Interviewer: Shikimate kinase from Coxiella burnetii presents charged side chains, exposed loop backbone and greasy patches close together. How does a helical minibinder satisfy them all?

The target: MKKNLTNIYLIGPMGAGKTSVGSQLAKLTKRILYDSDKEIEKRTGADIAWIFEMEGEAGFRRREREMIEALCKLDNIILATGGGVVLDEKNRQQISETGVVIYLTASIDTQLKRIGQKGEMRRPLFIKNNSKEKLQQLNEIRKPLYQAMADLVYPTDDLNPRQLATQILVDIKQTYSDL

The starting binder: DDDSDEDSEEEKDELYEQLEFFLEFYFIFWTAYKRAKADDDDDGDDESAEEAEEDKEAMEELKEIMRELRREILALD

Predicted starting complex, target first:
């Protein structure tokens, strides 16, 4: 068994706090935080909505797969993954083989509440046209994939990102002494 | 006192988290739009055409919101 599984991967649905927890983990460990969506935009020079318009979802998922492959070759990183990264079997394999997978869970109410607290003036969509139902359906499709990959699981409803990042590191050290 | 730098980093992290949130909804509405547009073309009823237009409006609004978020993130650099 390879002992150098030093990367920390954050998976989970949108609004679960992957970036906030990832940032705190990066501070505590002195590691670089990567965000897979942000890295795709840096490499392509285009925002992801534009990639979708030009190449469709299939084009974006192909670029996402290439980005995950590249990031998994790095050592000692924190990676906040886009919510759909787990849809691709190769992504799941490469992530599971190269680091500890942290699944951050959030109820649908927590996902909605988190954006409402900071984006109330920017929230045109959730009251209109089944946005909560659409989000719930998306969560149900992805949840089995998150569960199957997870090494450690943490609910993020009403949790402090610094406190959670600290607990994650304690748990990693107790479980995986080579980190 | 270094607390102001950490507050700026936290604000930036929250903006990126919001950006991810709206981007995932852009994906959801893109998929809904393509399905509604295919149904409208096939048996063209008013409900399918209205749904496609509503989904398209949501997509455009999300692009504007994400553009605003990107400007706010840039201003924190």
């Amino acid at each position: 068994m390879k002992k150098n599984l030093t990367n920390i991967y954050l998976i989970g649905p949108m609004g679960a706090g992957k970036t906030s927890v990832g940032s705190q983990l990066a501070k505590l460990t002195k590691r670089i935080l990567y965000d897979s969506d942000k890295e795709i935009e840096k490499r392509t020079g285009a925002d992801i909505a534009w990639i979708f318009e030009m190449e469709g979802e299939a084009g974006f998922r192909r670029r996402e797969r290439e980005m995950i492959e590249a990031l998994c070759k790095l050592d000692n990183i924190i990676l906040a993954t886009g919510g759909g990264v787990v849809l691709d079997e190769k992504n799941r394999q490469q992530i599971s083989e190269t680091g500890v997978v942290i699944y951050l869970t959030a109820s649908i109410d927590t996902q909605l509440k988190r954006i409402g607290q900071k984006g109330e003036m920017r929230r045109p969509l959730f009251i209109k046209n089944n946005s909560k139902e659409k989000l719930q359906q998306l969560n149900e499709i992805r949840k089995p994939l998150y569960q199957a990959m997870a090494d450690l699981v943490y609910p993020t409803d009403d949790l402090n990102p610094r406190q959670l990042a600290t607990q994650i590191l304690v748990d990693i050290k107790q479980t995986y002494s080579d980190l | 006192d270094d607390d102001s730098d950490e507050d700026s980093e936290e604000e930036k992290d929250e903006l990126y988290e919001q950006l991810e949130f709206f981007l995932e909804f852009y994906f959801i509405f893109w998929t809904a739009y393509k399905r509604a547009k295919a149904d409208d073309d096939d048996d063209g009823d008013d409900e399918s055409a209205e749904e496609a237009e509503e989904d398209k409006e949501a997509m455009e609004e999300l692009k504007e919101i994400m553009r605003e978020l990107r400007r706010e993130i840039l201003a924190l650099d």

Designer: Each step tests replacements against the best design so far, the reference. All structures and binding effects here are computed, and none is measured.

Interviewer: What happens to binding with glutamate 9 to serine and glutamate 17 to alanine, in the first helix?

Designer: It likely goes down. Position 9 loses its salt bridge to target Lys27, and position 17 its backbone hydrogen bonding at target Gly17 and Ser20. Either loss could matter.

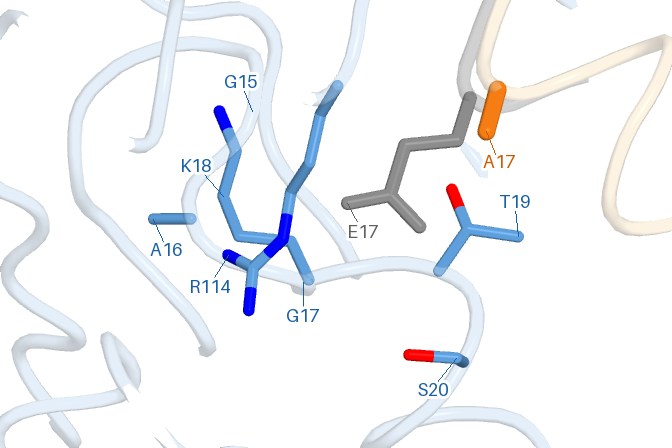
Glutamate 17 to alanine near target Gly17 and Ser20, with the old side chain gray, the new orange and the target blue. The close-ups each come from a single predicted structure, whose polar contacts are dashed; the text counts only contacts that most of the models share.

Interviewer: Would it bind better or worse after glutamate 17 to aspartate?

Designer: Better, by prediction. The shorter acid hydrogen-bonds to the backbone of target Lys18, Thr19 and Ser20. This phosphate-binding motif suits anions, and aspartate apparently fits more snugly. It becomes the reference.

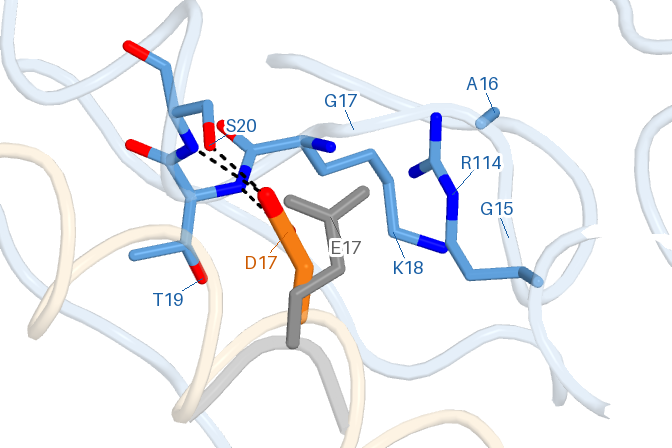
Glutamate 17 to aspartate beside target Lys18, Thr19 and Ser20.

Interviewer: Do tyrosine 16 to leucine and glutamine 18 to valine strengthen or weaken the complex?

Designer: They are predicted to weaken it. Leucine keeps target Thr19 but misses Lys38, which the ring reaches. Valine still touches target Lys118, though it favors helices less. Neither replacement is isolated.

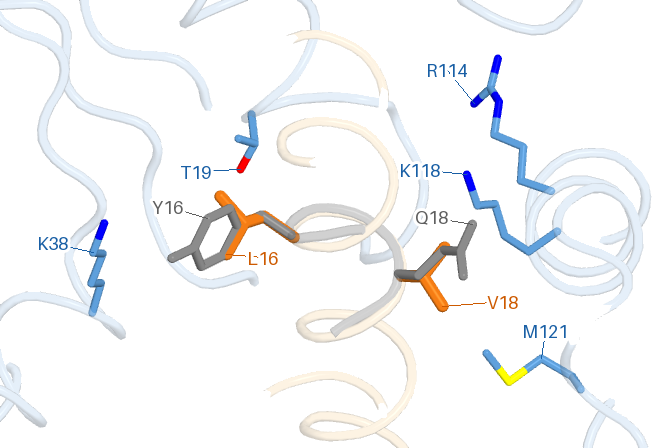
Tyrosine 16 to leucine and glutamine 18 to valine, near target Thr19, Lys38 and Lys118.

Interviewer: How does phenylalanine 27 to tyrosine affect recognition?

Designer: Predicted recognition looks essentially the same. The ring keeps target Phe52 and trades Ile48 and Phe60 for a hydrogen bond to Glu57, perhaps an even exchange.

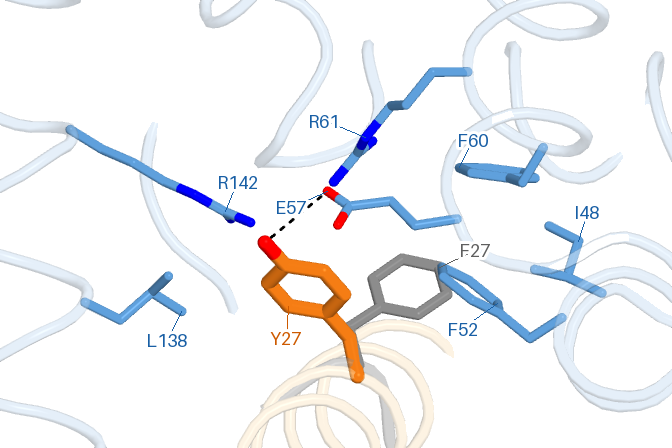
Phenylalanine 27 to tyrosine near target Phe52 and Glu57.

Interviewer: True or false: phenylalanine 27 to isoleucine, with alanine 58 to tyrosine in the second helix, boosts affinity.

Designer: False; predicted affinity stays level. Isoleucine retains only target Phe52, while tyrosine gains packing against target Leu125 and a hydrogen bond to Asn129. These may cancel.

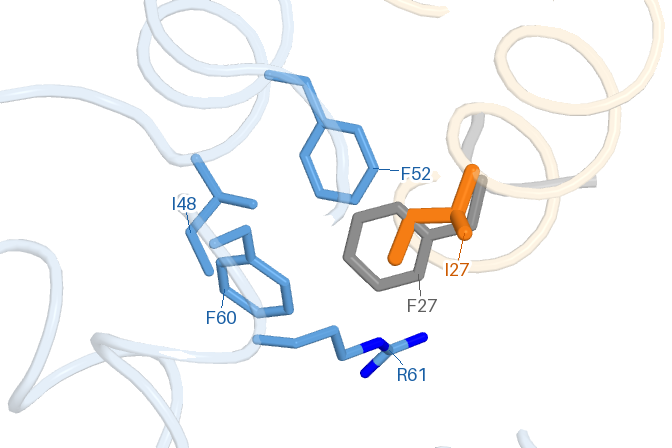
Phenylalanine 27 to isoleucine near target Ile48, Phe52 and Phe60.

Interviewer: What happens with arginine 70 to methionine, in the second helix?

Designer: Binding likely falls sharply. Methionine touches target Glu41 but cannot form arginine's salt bridge, and binder Tyr26 loses its hold on target Ala49 and Glu53. The charge seems to anchor this end.

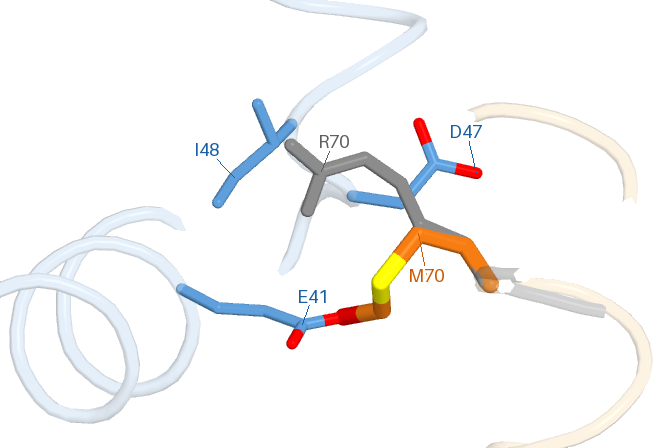
Arginine 70 to methionine near target Glu41, with the old binder laid onto the new pose.

Interviewer: Better or worse after aspartate 13 to alanine, phenylalanine 21 to isoleucine and phenylalanine 29 to tyrosine?

Designer: Better, in the model. Alanine gives up a hydrogen bond to target Ser23. Isoleucine keeps target Met14 and Ile115, exchanging Gln111 for Gly15 and Arg114. Tyrosine, with its added hydroxyl, hydrogen-bonds to the backbone of target Phe126. All three enter the reference, with no way to apportion credit.

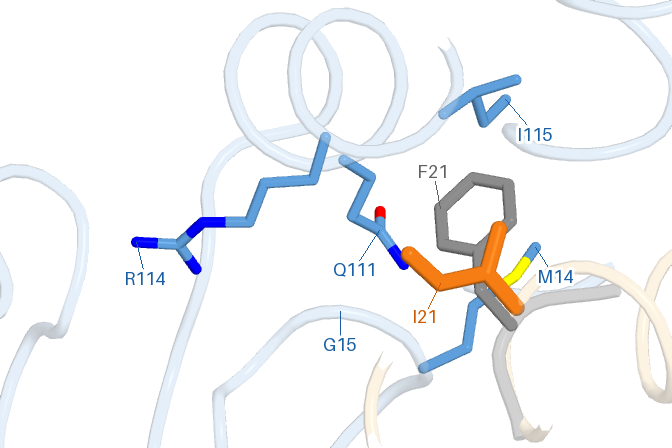
Phenylalanine 21 to isoleucine among target Met14, Gly15, Arg114 and Ile115.

Interviewer: Do glutamate 24 to aspartate and tryptophan 30 to lysine strengthen or weaken the complex?

Designer: They weaken it greatly, by prediction. Aspartate keeps the salt bridge to target Arg142 but loses the Gly83 backbone, presumably for lack of reach. Lysine touches target Phe52 without covering Gly56 and Glu57 as the broad ring does.

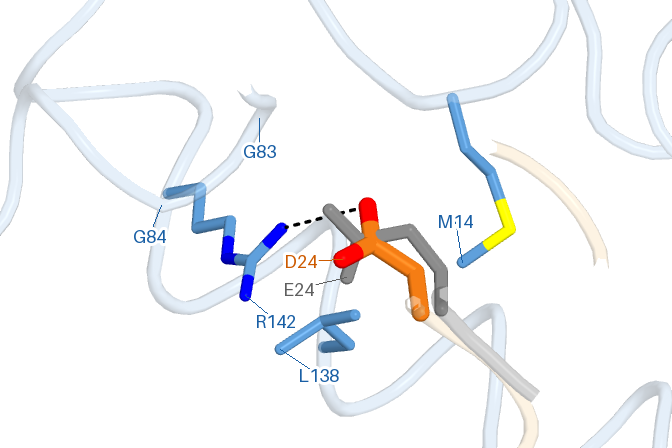
Glutamate 24 to aspartate near target Gly83 and Arg142.

Interviewer: Help me understand recognition after glutamate 6 to aspartate, isoleucine 21 to lysine and methionine 66 to proline.

Designer: Predicted recognition suffers badly, and no reliable bound arrangement emerges. Positions 6 and 66 only graze the target beforehand. Plausibly, lysine puts charge against greasy target Met14 and Ile115, or proline disrupts the second helix.

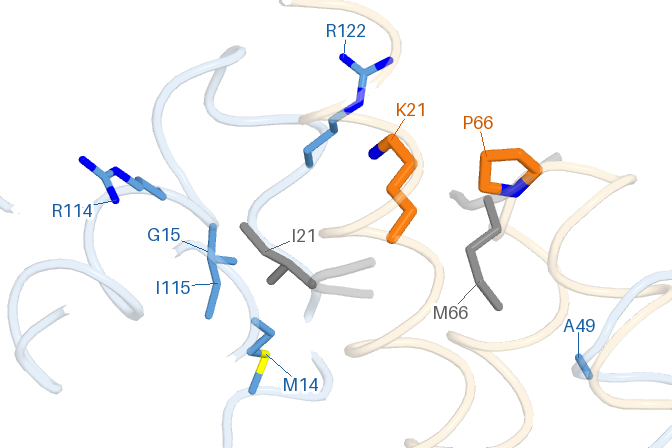
Isoleucine 21 to lysine and methionine 66 to proline, laid onto the earlier pose near target Met14, Ala49 and Ile115.

Interviewer: True or false: tyrosine 29 to glutamate and methionine 66 to histidine boost affinity.

Designer: False; expected affinity goes down. Glutamate pairs with target Lys134 but abandons the packing and hydrogen bond at Phe126, while histidine meets target Asp47. An exposed salt bridge may be poor compensation for that ring.

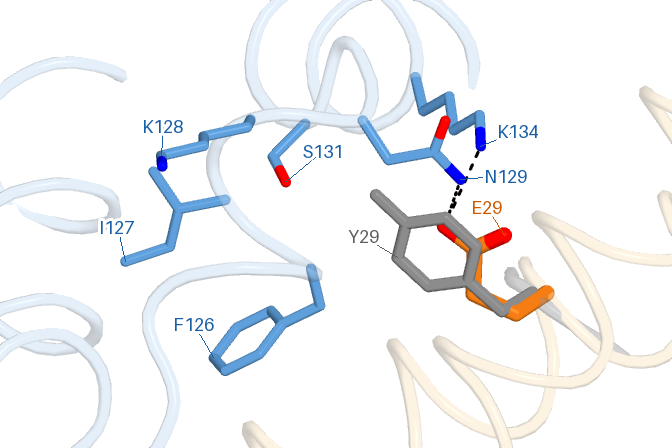
Tyrosine 29 to glutamate near target Phe126 and Lys134.

Interviewer: What happens with phenylalanine 25 to tryptophan and tyrosine 26 to phenylalanine?

Designer: Binding likely goes up. Tryptophan keeps target Met14, Ile115, Phe126 and Leu135 and adds Ser131 and Lys134, perhaps filling the space better. Phe26 stays against target Ala49, Phe52 and Glu53, without the hydrogen bond. Binder Gln18 also gains backbone hydrogen bonds to target Arg114 and Gly116. The pair joins the reference.

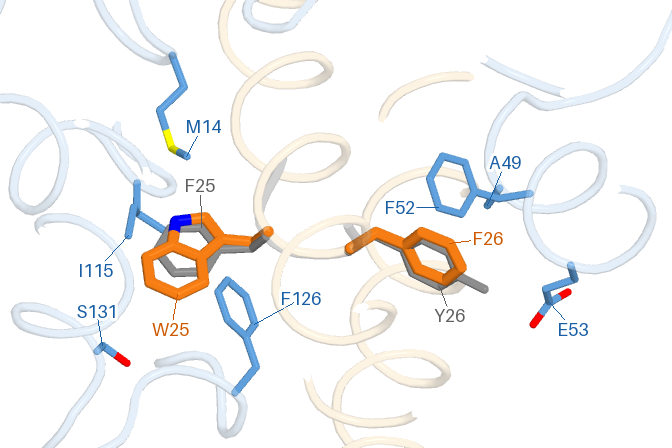
Phenylalanine 25 to tryptophan and tyrosine 26 to phenylalanine, near target Met14, Phe52 and Phe126.

Interviewer: Better or worse after leucine 23 to arginine?

Designer: Neither; it should be similar in the model. Arginine keeps target Ile48 and turns a touch on Asp37 into a salt bridge, but nearby target Arg61 may repel it.

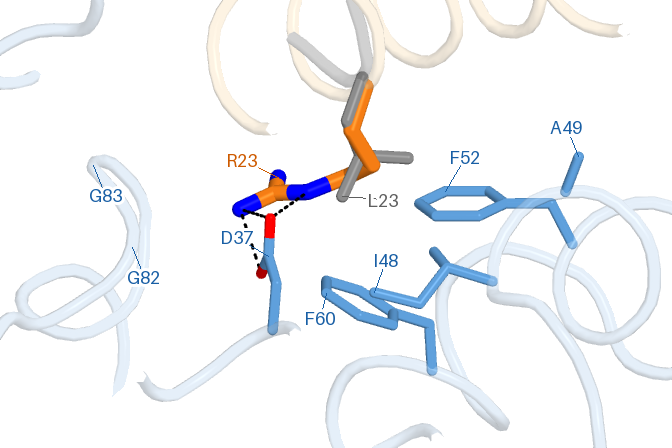
Leucine 23 to arginine near target Asp37 and Ile48.

Interviewer: Do isoleucine 21 to proline and tyrosine 29 to leucine strengthen or weaken the complex?

Designer: The prediction is that they weaken it. Proline loses target Gly15 and Arg114 and may bend the first helix. Leucine only brushes target Phe126, without tyrosine's hydrogen bond. Binder Gln18 loses its backbone bonds too.

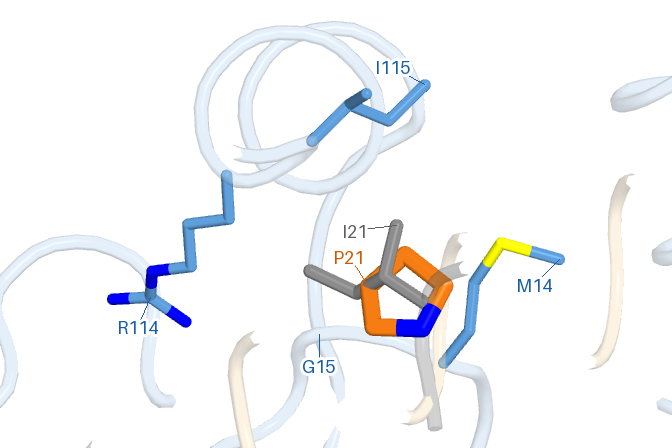
Isoleucine 21 to proline near target Met14 and Ile115.

Interviewer: What about recognition with glutamate 20 to aspartate, phenylalanine 22 to tyrosine and leucine 62 to isoleucine?

Designer: It looks essentially unchanged in the prediction. Aspartate keeps the salt bridge to target Lys18 but loses the Gly83 backbone and sits near like-charged Asp37. Tyrosine trades target Met121 for a backbone hydrogen bond at Gly116, and isoleucine keeps target Phe126.

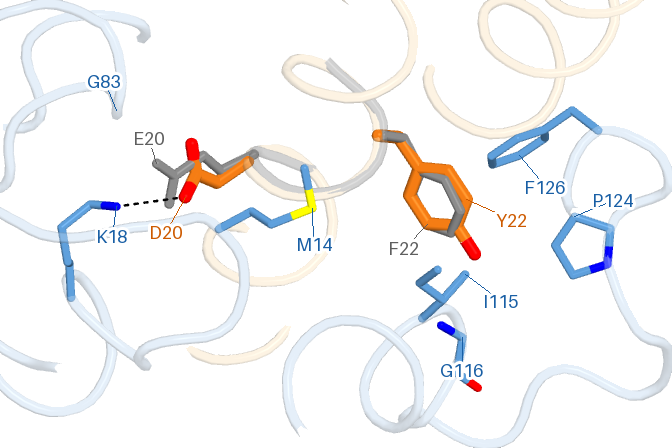
Glutamate 20 to aspartate and phenylalanine 22 to tyrosine, near target Lys18, Gly83 and Gly116.

Interviewer: True or false: glutamate 20 to aspartate with leucine 23 to arginine boosts affinity.

Designer: False; computed affinity stays level. Aspartate again keeps target Lys18 and loses Gly83, while arginine now pairs with target Glu41. Both positions seem tolerant of these replacements.

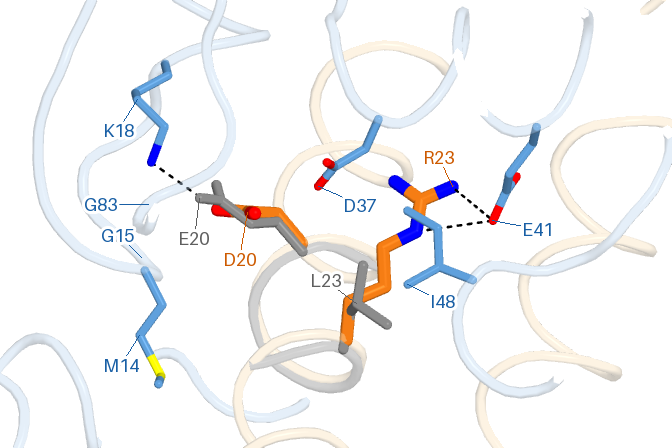
Glutamate 20 to aspartate and leucine 23 to arginine, near target Lys18, Asp37 and Glu41.

Interviewer: Which design comes out best?

Designer: The reference carrying Ala13, Asp17, Ile21, Trp25, Phe26 and Tyr29, predicted to bind far better than the start.

Its sequence: DDDSDEDSEEEKAELYDQLEIFLEWFFIYWTAYKRAKADDDDDGDDESAEEAEEDKEAMEELKEIMRELRREILALD

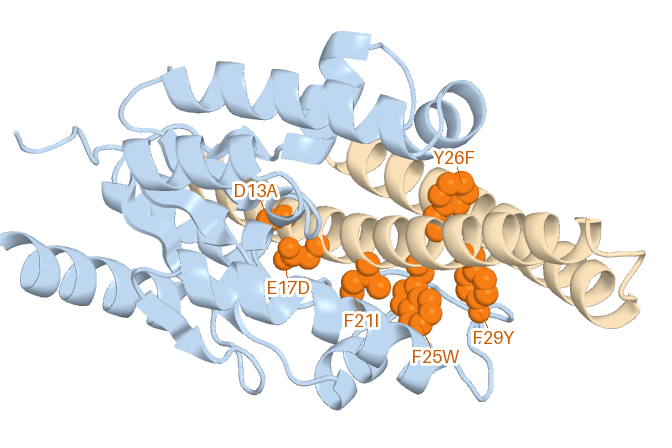
The final complex, target pale blue and binder pale orange, with side chains changed from the start as orange spheres.

Interviewer: So what does this target want?

Designer: The predictions favor a short acid at binder position 17 for the target's phosphate-binding backbone, and a positive charge at 70 for target Glu41. Those are supported by single replacements.

From combined replacements, they favor an acid at 20 for target Lys18, the longer glutamate at 24 for Gly83 and Arg142, and a branched hydrophobic residue at 21 against Met14 and Ile115. Rings belong at binder positions 16, 25, 26, 29 and 30, notably tryptophan at 25 and tyrosine at 29 around target Phe126. Positions 23 and 27 allow some variety. Avoid proline within the helices, charge at 21, and giving up broad ring contacts for charged side chains.